# Mutations in a minibinder against bacterial ribosome hibernation promoting factor

The target is bacterial ribosome hibernation promoting factor.

Target sequence: MKLRIQSINFDATEKLEQHISKKASKLEKFFDEIMNVEVYLKVVKPETAANKQAEIKVSIPNVEFFASKTCDTFEEAADLSLEAIDKQIRKHKEKQAKK

Starting binder sequence: NNKAKGKGKRRRYRVVIEIEVEIADVDEPEEVSIMYFTHEFPIITEDPPEIVFREIRERVMEYLEKVMRRVREEVRRRAAR

The two are predicted to dock like this:
């Protein structure tokens, strides 16, 4: 699995990056088909509350999963985005099993 | 009047959009492109319902355009095969 974390116009703390990396690694342990995980972090609408966005793209053969969440913290946004991707992968695998 | 009504509650809405796009050539049905999109954002506001709806509509339409740009790229990639 290739993991890329990019902070757009801010410096992510080491703690934040370690948090995301740990959660992404757990996802890969459940789904070994994962080829790439790309994480983009940015503050949206800087003058507003709950403006920490995590956008995550996960790729498996022939399928792409995109989740984007905006929350009070980047940790929460990343957690919820990865949870959404986990749900999408499970839905996809259920559809494939029904064929 | 909004000063007197400005004591309205501050509300926090959670808006979630889920889109699934599947593209397959009828003649090559096993060559499928599948894209799953989930987008979630808060709206924290004291605004009246109609203004809240307009913001939701704007945010949804903005995200849909992002989705369609990705779909367009995929259609172009498939056509180049």
């Amino acid at each position: 699995m290739k993991l890329r974390i990019q902070s757009i116009n801010f410096d992510a703390t080491e703690k934040l990056e370690q948090h995301i990396s740990k959660k992404a690694s757990k996802l890969e342990k459940f789904f070994d088909e994962i080829m790439n995980v790309e994480v983009y972090l940015k503050v949206v609408k800087p003058e507003t509350a709950a403006n920490k966005q995590a956008e995550i793209k996960v790729s498996i053969p022939n399928v792409e999963f995109f989740a984007s969440k905006t929350c009070d913290t980047f940790e929460e946004a990343a957690d919820l985005s990865l949870e959404a991707i986990d749900k999408q992968i499970r839905k996809h695998k259920e559809k494939q099993a029904k064929k | 009047n909004n000063k007197a009504k400005g004591k309205g509650k501050r509300r926090r809405y959670r808006v979630v959009i889920e889109i699934e796009v599947e593209i397959a050539d009828v003649d090559e049905p096993e060559e499928v492109s599948i894209m799953y999109f989930t987008h979630e954002f808060p709206i924290i506001t004291e605004d009246p319902p109609e203004i809240v709806f307009r913001e939701i509509r704007e945010r949804v339409m903005e995200y849909l355009e992002k989705v369609m740009r990705r779909v367009r790229e995929e259609v172009r990639r498939r056509a180049a095969r």

All structures and effects described here are computed, not measured by experiment.

## 1. Glu74→Met

Glu74, in the binder's helix, has no steady target contact. Compared with the starting design, the Glu74→Met variant is predicted to bind tighter, and it becomes the incumbent. Met74 only grazes target Glu64, but binder Arg77 gains a salt bridge to that residue, and smaller shifts occur elsewhere. Removing a negative charge near target Glu64 may free Arg77 to pair with it.

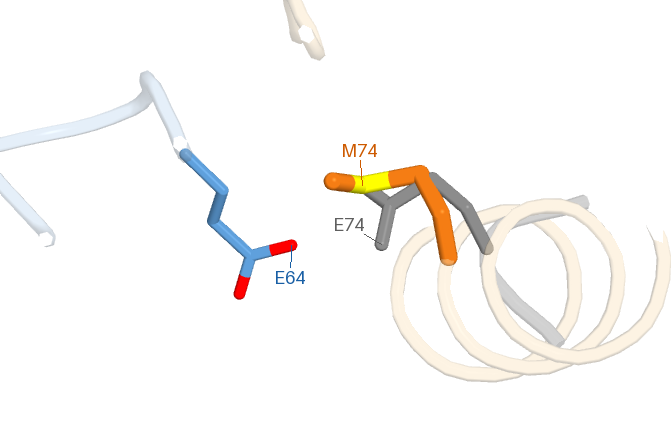
Glu74→Met beside target Glu64, with the old side chain in gray, the new one in orange and target residues in blue. Throughout, dashed lines are the polar contacts of just the one model drawn; some don't hold up in repeat predictions, and the text doesn't count them.

## 2. Lys66→Glu

Lys66, in the binder's helix, forms a salt bridge with target Glu55. The variant is expected to bind about as well as the incumbent and is not retained. Glu66 now sits near a like charge, yet the reversal is tolerated, which suggests that the original bridge contributes little.

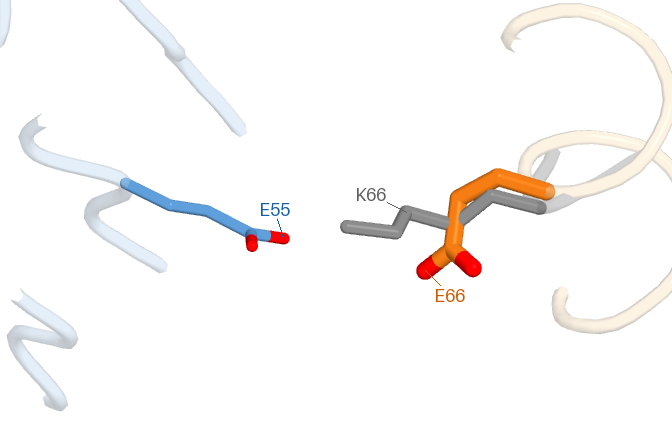
Lys66→Glu with target Glu55.

## 3. Pro42→Glu

Pro42, in the binder's second strand, packs against target Thr70. In the model, Pro42→Glu renders the binder less sticky, so the incumbent stays. Glu42 finds no steady partner, and binder Arg12 loses its salt bridge to target Asp72. The compact, nonpolar proline probably seats this end of the strand better than a flexible acid.

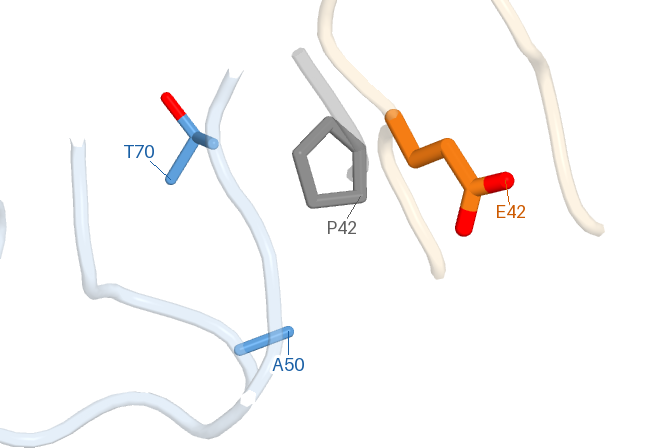
Pro42→Glu with target Ala50 and Thr70.

## 4. Glu40→Lys

Glu40, in the second strand, makes backbone hydrogen bonds to target Ser68 and Thr70, while its side chain lies against target Lys69 and forms a salt bridge with it. Relative to the incumbent, the variant is predicted to bind far more weakly and is dropped.

The backbone bonds and packing persist, but the bridge is gone, and placing lysine beside lysine is the likely cost. Binder Arg12 also loses target Asp72, and binder Glu22 replaces Glu20 as the partner of target Lys91 and Lys95.

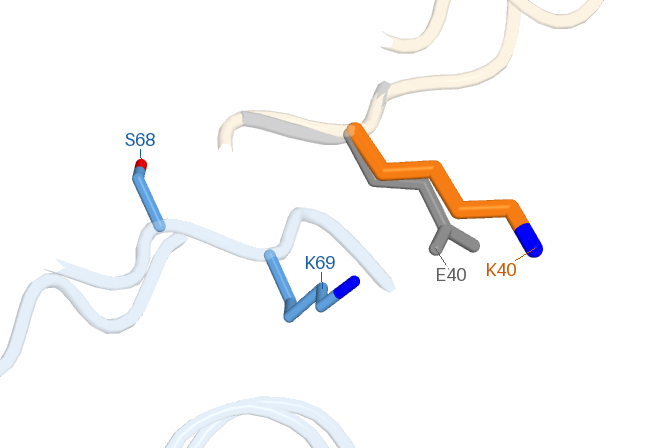
Glu40→Lys with target Ser68 and Lys69.

## 5. Met35→Asp

Met35, in the second strand, rests on target Phe66. This variant is expected to bind much less tightly than the incumbent, which stands. Asp35 hydrogen-bonds to the backbone of target Glu64 but lies near that residue's negative charge. It leaves Phe66, and binder Ile34 stops packing against target Val63. Trading nonpolar contact for repulsion plausibly explains the loss.

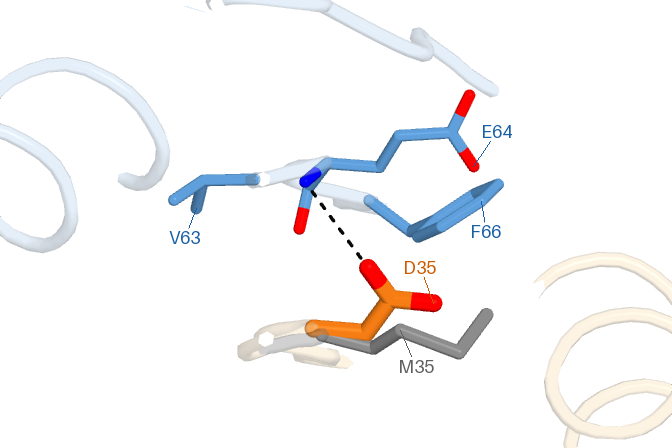
Met35→Asp with target Val63, Glu64 and Phe66.

## 6. Phe37→Arg + Arg59→Leu + Arg70→Leu

Binder Phe37, in the second strand, and Arg70, in the helix, both contact target Phe66. Arg70 also forms a salt bridge with target Glu55 and lies near target Lys57, while helix residue Arg59 touches target Lys45. Together the mutations render the modelled binder far less sticky, and none is kept.

Arg37 still reaches Phe66, but neither leucine holds a target contact. Poorer coverage of Phe66 and the lost bridge may both matter, though the individual effects cannot be separated.

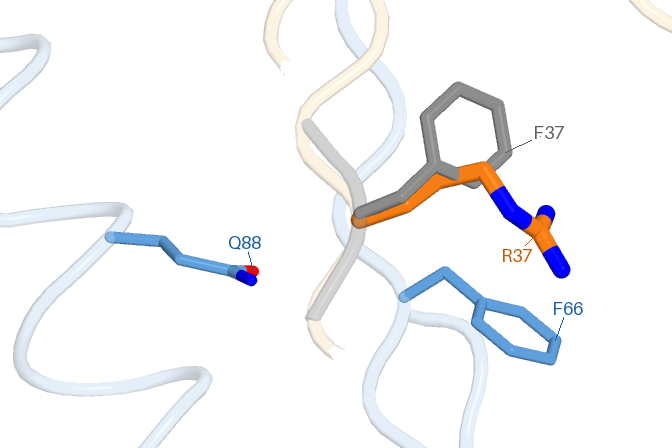
Phe37→Arg with target Phe66 and Gln88.

## 7. His39→Tyr + Phe41→Ser + Arg70→Val

In the second strand, His39 packs against and hydrogen-bonds to target Ser68, and Phe41 brushes target Thr70. Binder Arg70 contacts target Glu55 and Phe66. Against the incumbent, predicted binding is far weaker, and the design is discarded. The complex cannot be modelled with confidence, so there are no reliable new contacts to explain the result or single out a mutation.

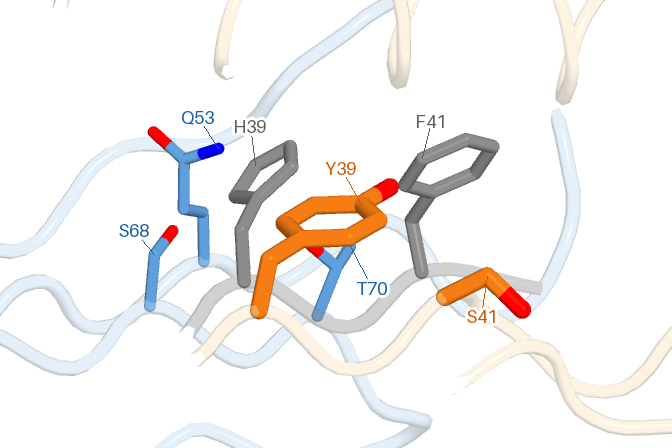
His39→Tyr + Phe41→Ser with target Gln53, Ser68 and Thr70.

## 8. Glu40→Arg

This design returns to binder Glu40, the salt-bridge partner of target Lys69. The variant is expected to bind much less tightly than the incumbent and is not adopted. As with lysine, the backbone bonds survive, the bridges to target Lys69 and Asp72 disappear, and binder Glu22 takes over from Glu20. The repetition suggests that positive charge is poorly suited to position 40.

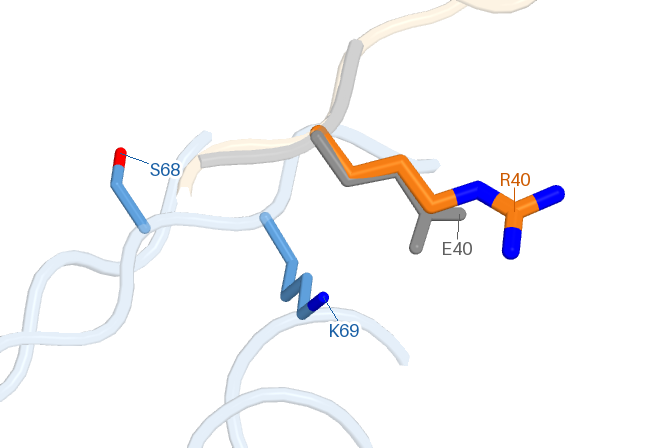
Glu40→Arg with target Ser68 and Lys69.

## 9. Arg10→Leu + Glu40→Met + Pro42→Val

Arg10 lies in a binder loop without steady target contact, Glu40 pairs with target Lys69, and Pro42 rests on target Thr70. The combination makes the binder less sticky in the prediction, leaving the incumbent in place.

Leu10 remains uninvolved, Met40 packs against Lys69 without a salt bridge, and Val42 scarcely reaches Thr70. Binder Arg12 again loses target Asp72. The changes at 40 and 42 are both plausible causes, given the earlier single mutations.

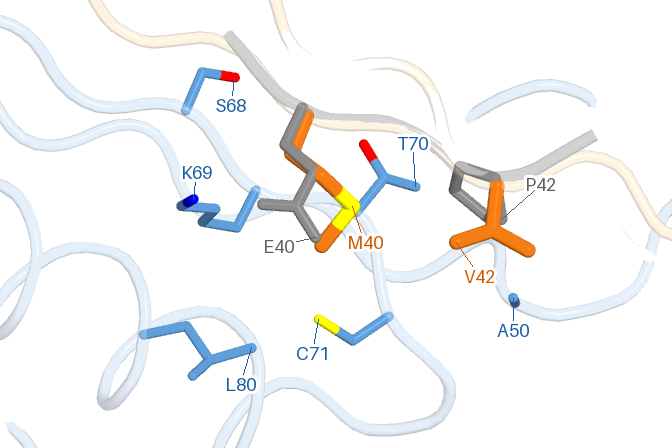
Glu40→Met + Pro42→Val with nearby target residues, including Ser68, Lys69 and Thr70.

## 10. Val32→Met + Tyr36→Arg + Arg70→Tyr

Binder loop residue Val32 grazes target Asn62, and Arg70 contacts target Glu55 and Phe66. Tyr36, in the second strand, nestles among target Val63, Phe65, Gln88 and His92. It hydrogen-bonds to His92 and pairs its backbone with target Glu64 and Phe66. Compared with the incumbent, the variant is predicted to bind far more weakly and is set aside.

Arg36 keeps the backbone pairing but loses Val63, Gln88 and the hydrogen bond to His92, and it brings positive charge near target Lys95. Tyr70 retains Phe66 but not the bridge, Met32 changes little, and binder Glu20 loses target Lys91. The poorer fit at 36 is a likely contributor, although it is not isolated.

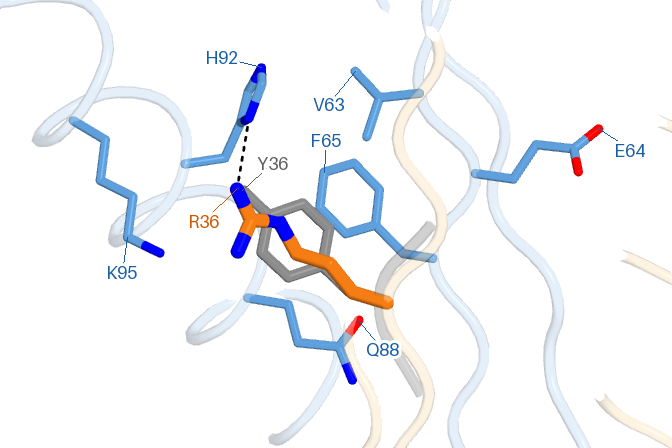
Tyr36→Arg with target Val63, Glu64, Phe65, Gln88, His92 and Lys95.

## 11. Ser33→Gly

Ser33, at the start of the second strand, makes only slight contact with target Asn62. The variant is expected to bind about as well as the incumbent, which is retained. Gly33 keeps the same marginal contact, so the serine side chain appears dispensable.

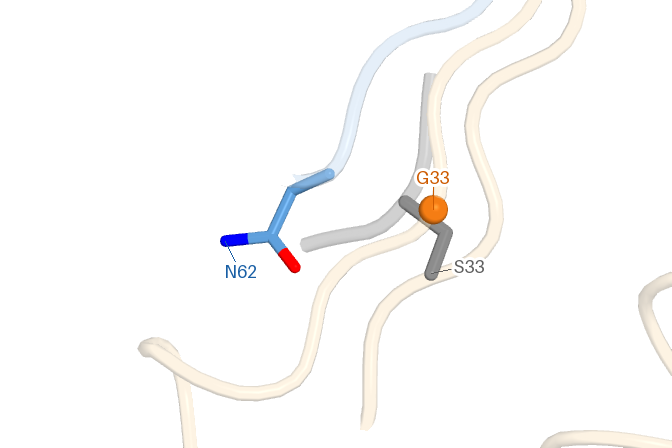
Ser33→Gly with target Asn62.

## 12. Thr38→Tyr

Thr38, midway along the second strand, makes backbone hydrogen bonds to target Phe66 and Ser68 and also hydrogen-bonds to target Gln88. In the model, Thr38→Tyr leaves the binder about as sticky as before, and it is not carried forward. Tyr38 preserves the backbone pairing, gives up Gln88 and packs against target Ala67, Lys69 and Ala84. The added packing may offset the lost hydrogen bond.

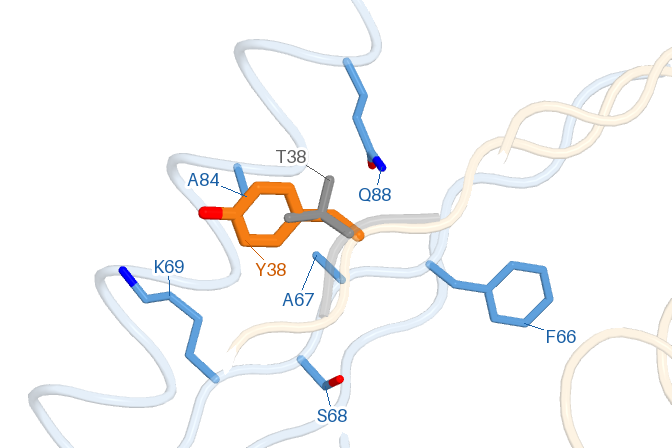
Thr38→Tyr with target Phe66, Ala67, Ser68, Lys69, Ala84 and Gln88.

## 13. Met35→Phe + Glu40→Gln + Arg70→Asn

Binder Met35 and Arg70 both touch target Phe66, and Glu40 and Arg70 form salt bridges with target Lys69 and Glu55, respectively. Relative to the incumbent, the variant is predicted to bind more weakly, so it is dropped.

Phe35 packs against target Glu64 instead of Phe66, Gln40 offers Lys69 a neutral hydrogen bond, and Asn70 keeps Phe66 but loses Glu55. The missing charge pairs may account for the decline, but no single mutation can be blamed.

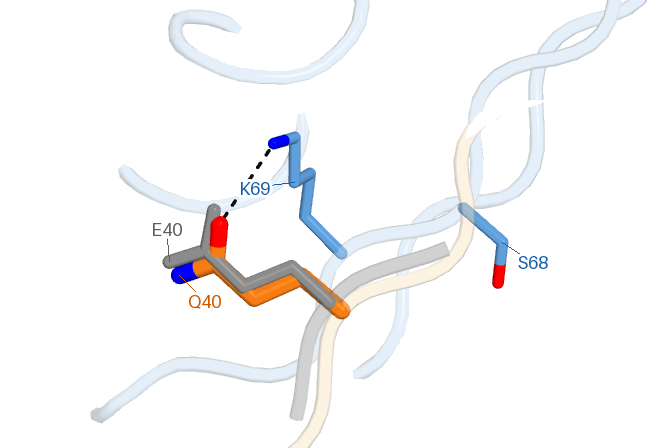
Glu40→Gln with target Ser68 and Lys69.

## 14. Val16→Glu + Val32→Pro + Ser33→Asp

Val16, in the binder's first strand, has no steady target contact, while Val32 and Ser33 only skim target Asn62. The variant is expected to bind more tightly than the incumbent and replaces it, carrying these mutations forward with Met74.

Glu16 lightly touches target Lys69, and Pro32 and Asp33 remain marginal to Asn62, so the contacts do not explain the gain. Negative charge near Lys69 or a stiffer loop leading into the second strand could help, but neither is tested alone.

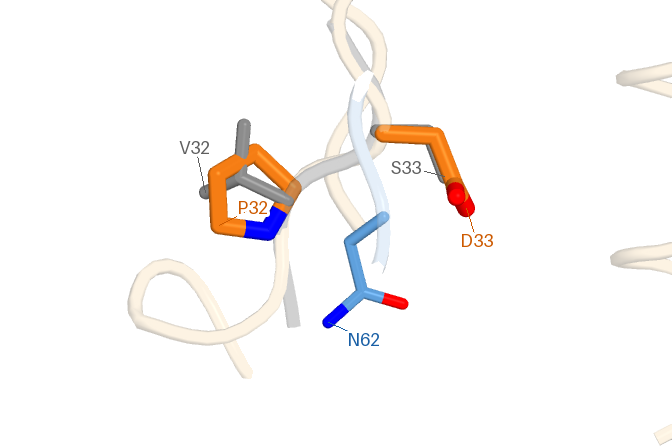
Val32→Pro + Ser33→Asp with target Asn62.

## 15. Glu40→Thr

Binder Glu40 still forms its salt bridge with target Lys69 in the new incumbent. Glu40→Thr renders the modelled binder far less sticky and is rejected. Thr40 keeps the backbone pairing and hydrogen-bonds to Lys69. Binder Glu20 loses target Lys91 and Lys95, and Glu22 recovers only the latter. Since a neutral residue is also costly, the position seems to need negative charge, not merely the absence of positive charge.

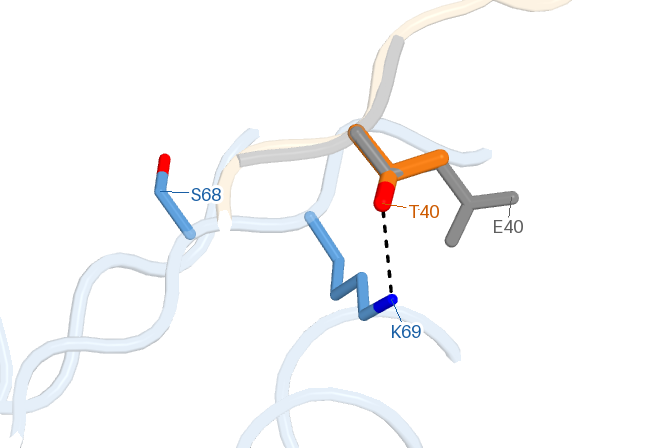
Glu40→Thr with target Ser68 and Lys69.

## 16. Glu16→Leu + Tyr36→Phe + Tyr63→Thr

Binder Glu16 grazes target Lys69, and helix residue Tyr63 grazes target Phe66. Tyr36 sits among target Val63, Phe65, Gln88 and His92, now hydrogen-bonding to both His92 and Lys95. Against the incumbent, the variant is predicted to bind far more weakly and is not kept.

Phe36 preserves the packing and backbone pairing but, lacking a hydroxyl, loses the bonds to His92 and Lys95. Leu16 remains marginal, Thr63 loses contact, and binder Arg59 and Arg70 release target Lys45 and Glu55. The hydroxyl may matter, but so may the other changes.

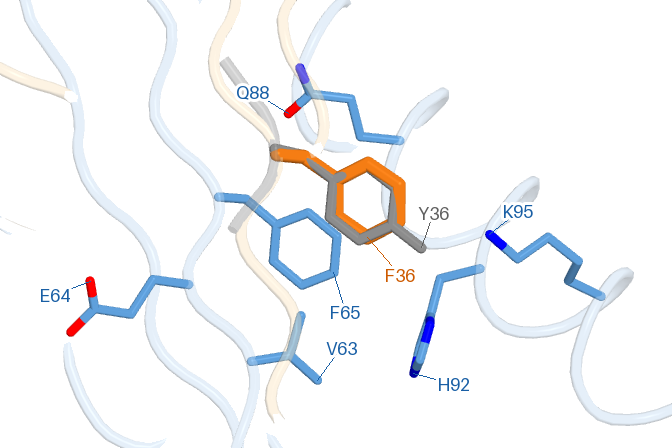
Tyr36→Phe with target Val63, Glu64, Phe65, Gln88, His92 and Lys95.

## The final design and what the target favors

The best design is design 14, which carries Val16→Glu + Val32→Pro + Ser33→Asp + Glu74→Met. Its interface is modelled confidently, and it is predicted to bind far better than the starting design.

Final binder sequence: NNKAKGKGKRRRYRVEIEIEVEIADVDEPEEPDIMYFTHEFPIITEDPPEIVFREIRERVMEYLEKVMRRVREMVRRRAAR

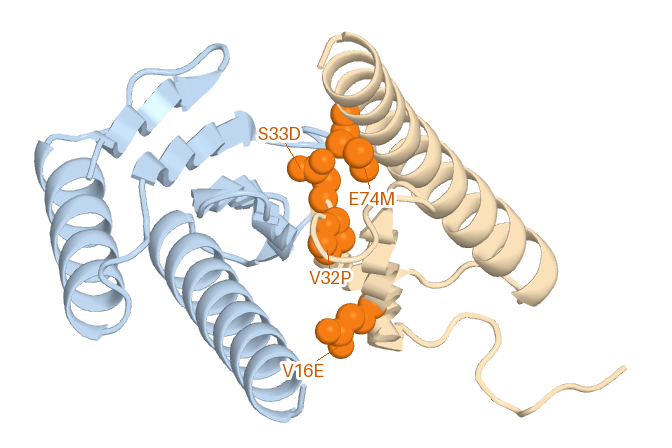
The final complex, with the target in pale blue, the binder in pale orange and side chains that differ from the start as orange spheres.

The predictions favor a binder strand whose residues 34, 36, 38 and 40 pair backbone to backbone with target residues 62 to 70. That pairing survives in many poorer designs, so side chains appear decisive. The clearest preference is for glutamate at 40, facing target Lys69. Nonpolar Met35 near target Phe66 and Pro42 against target Thr70 are each favored over an acid.

Tyr36 beside target His92, Phe37 and Arg70 on target Phe66, and His39 at target Ser68 also look worth keeping, though they change only in combinations. Binder Glu20 complements target Lys91 and Lys95, and methionine is favored over glutamate at 74, where Arg77 can then reach target Glu64. Binder positions 33, 38 and 66 tolerate the substitutions tried.

The predictions argue against basic or neutral residues at 40, acids at 35, 42 or 74, and probably positive charge at 36.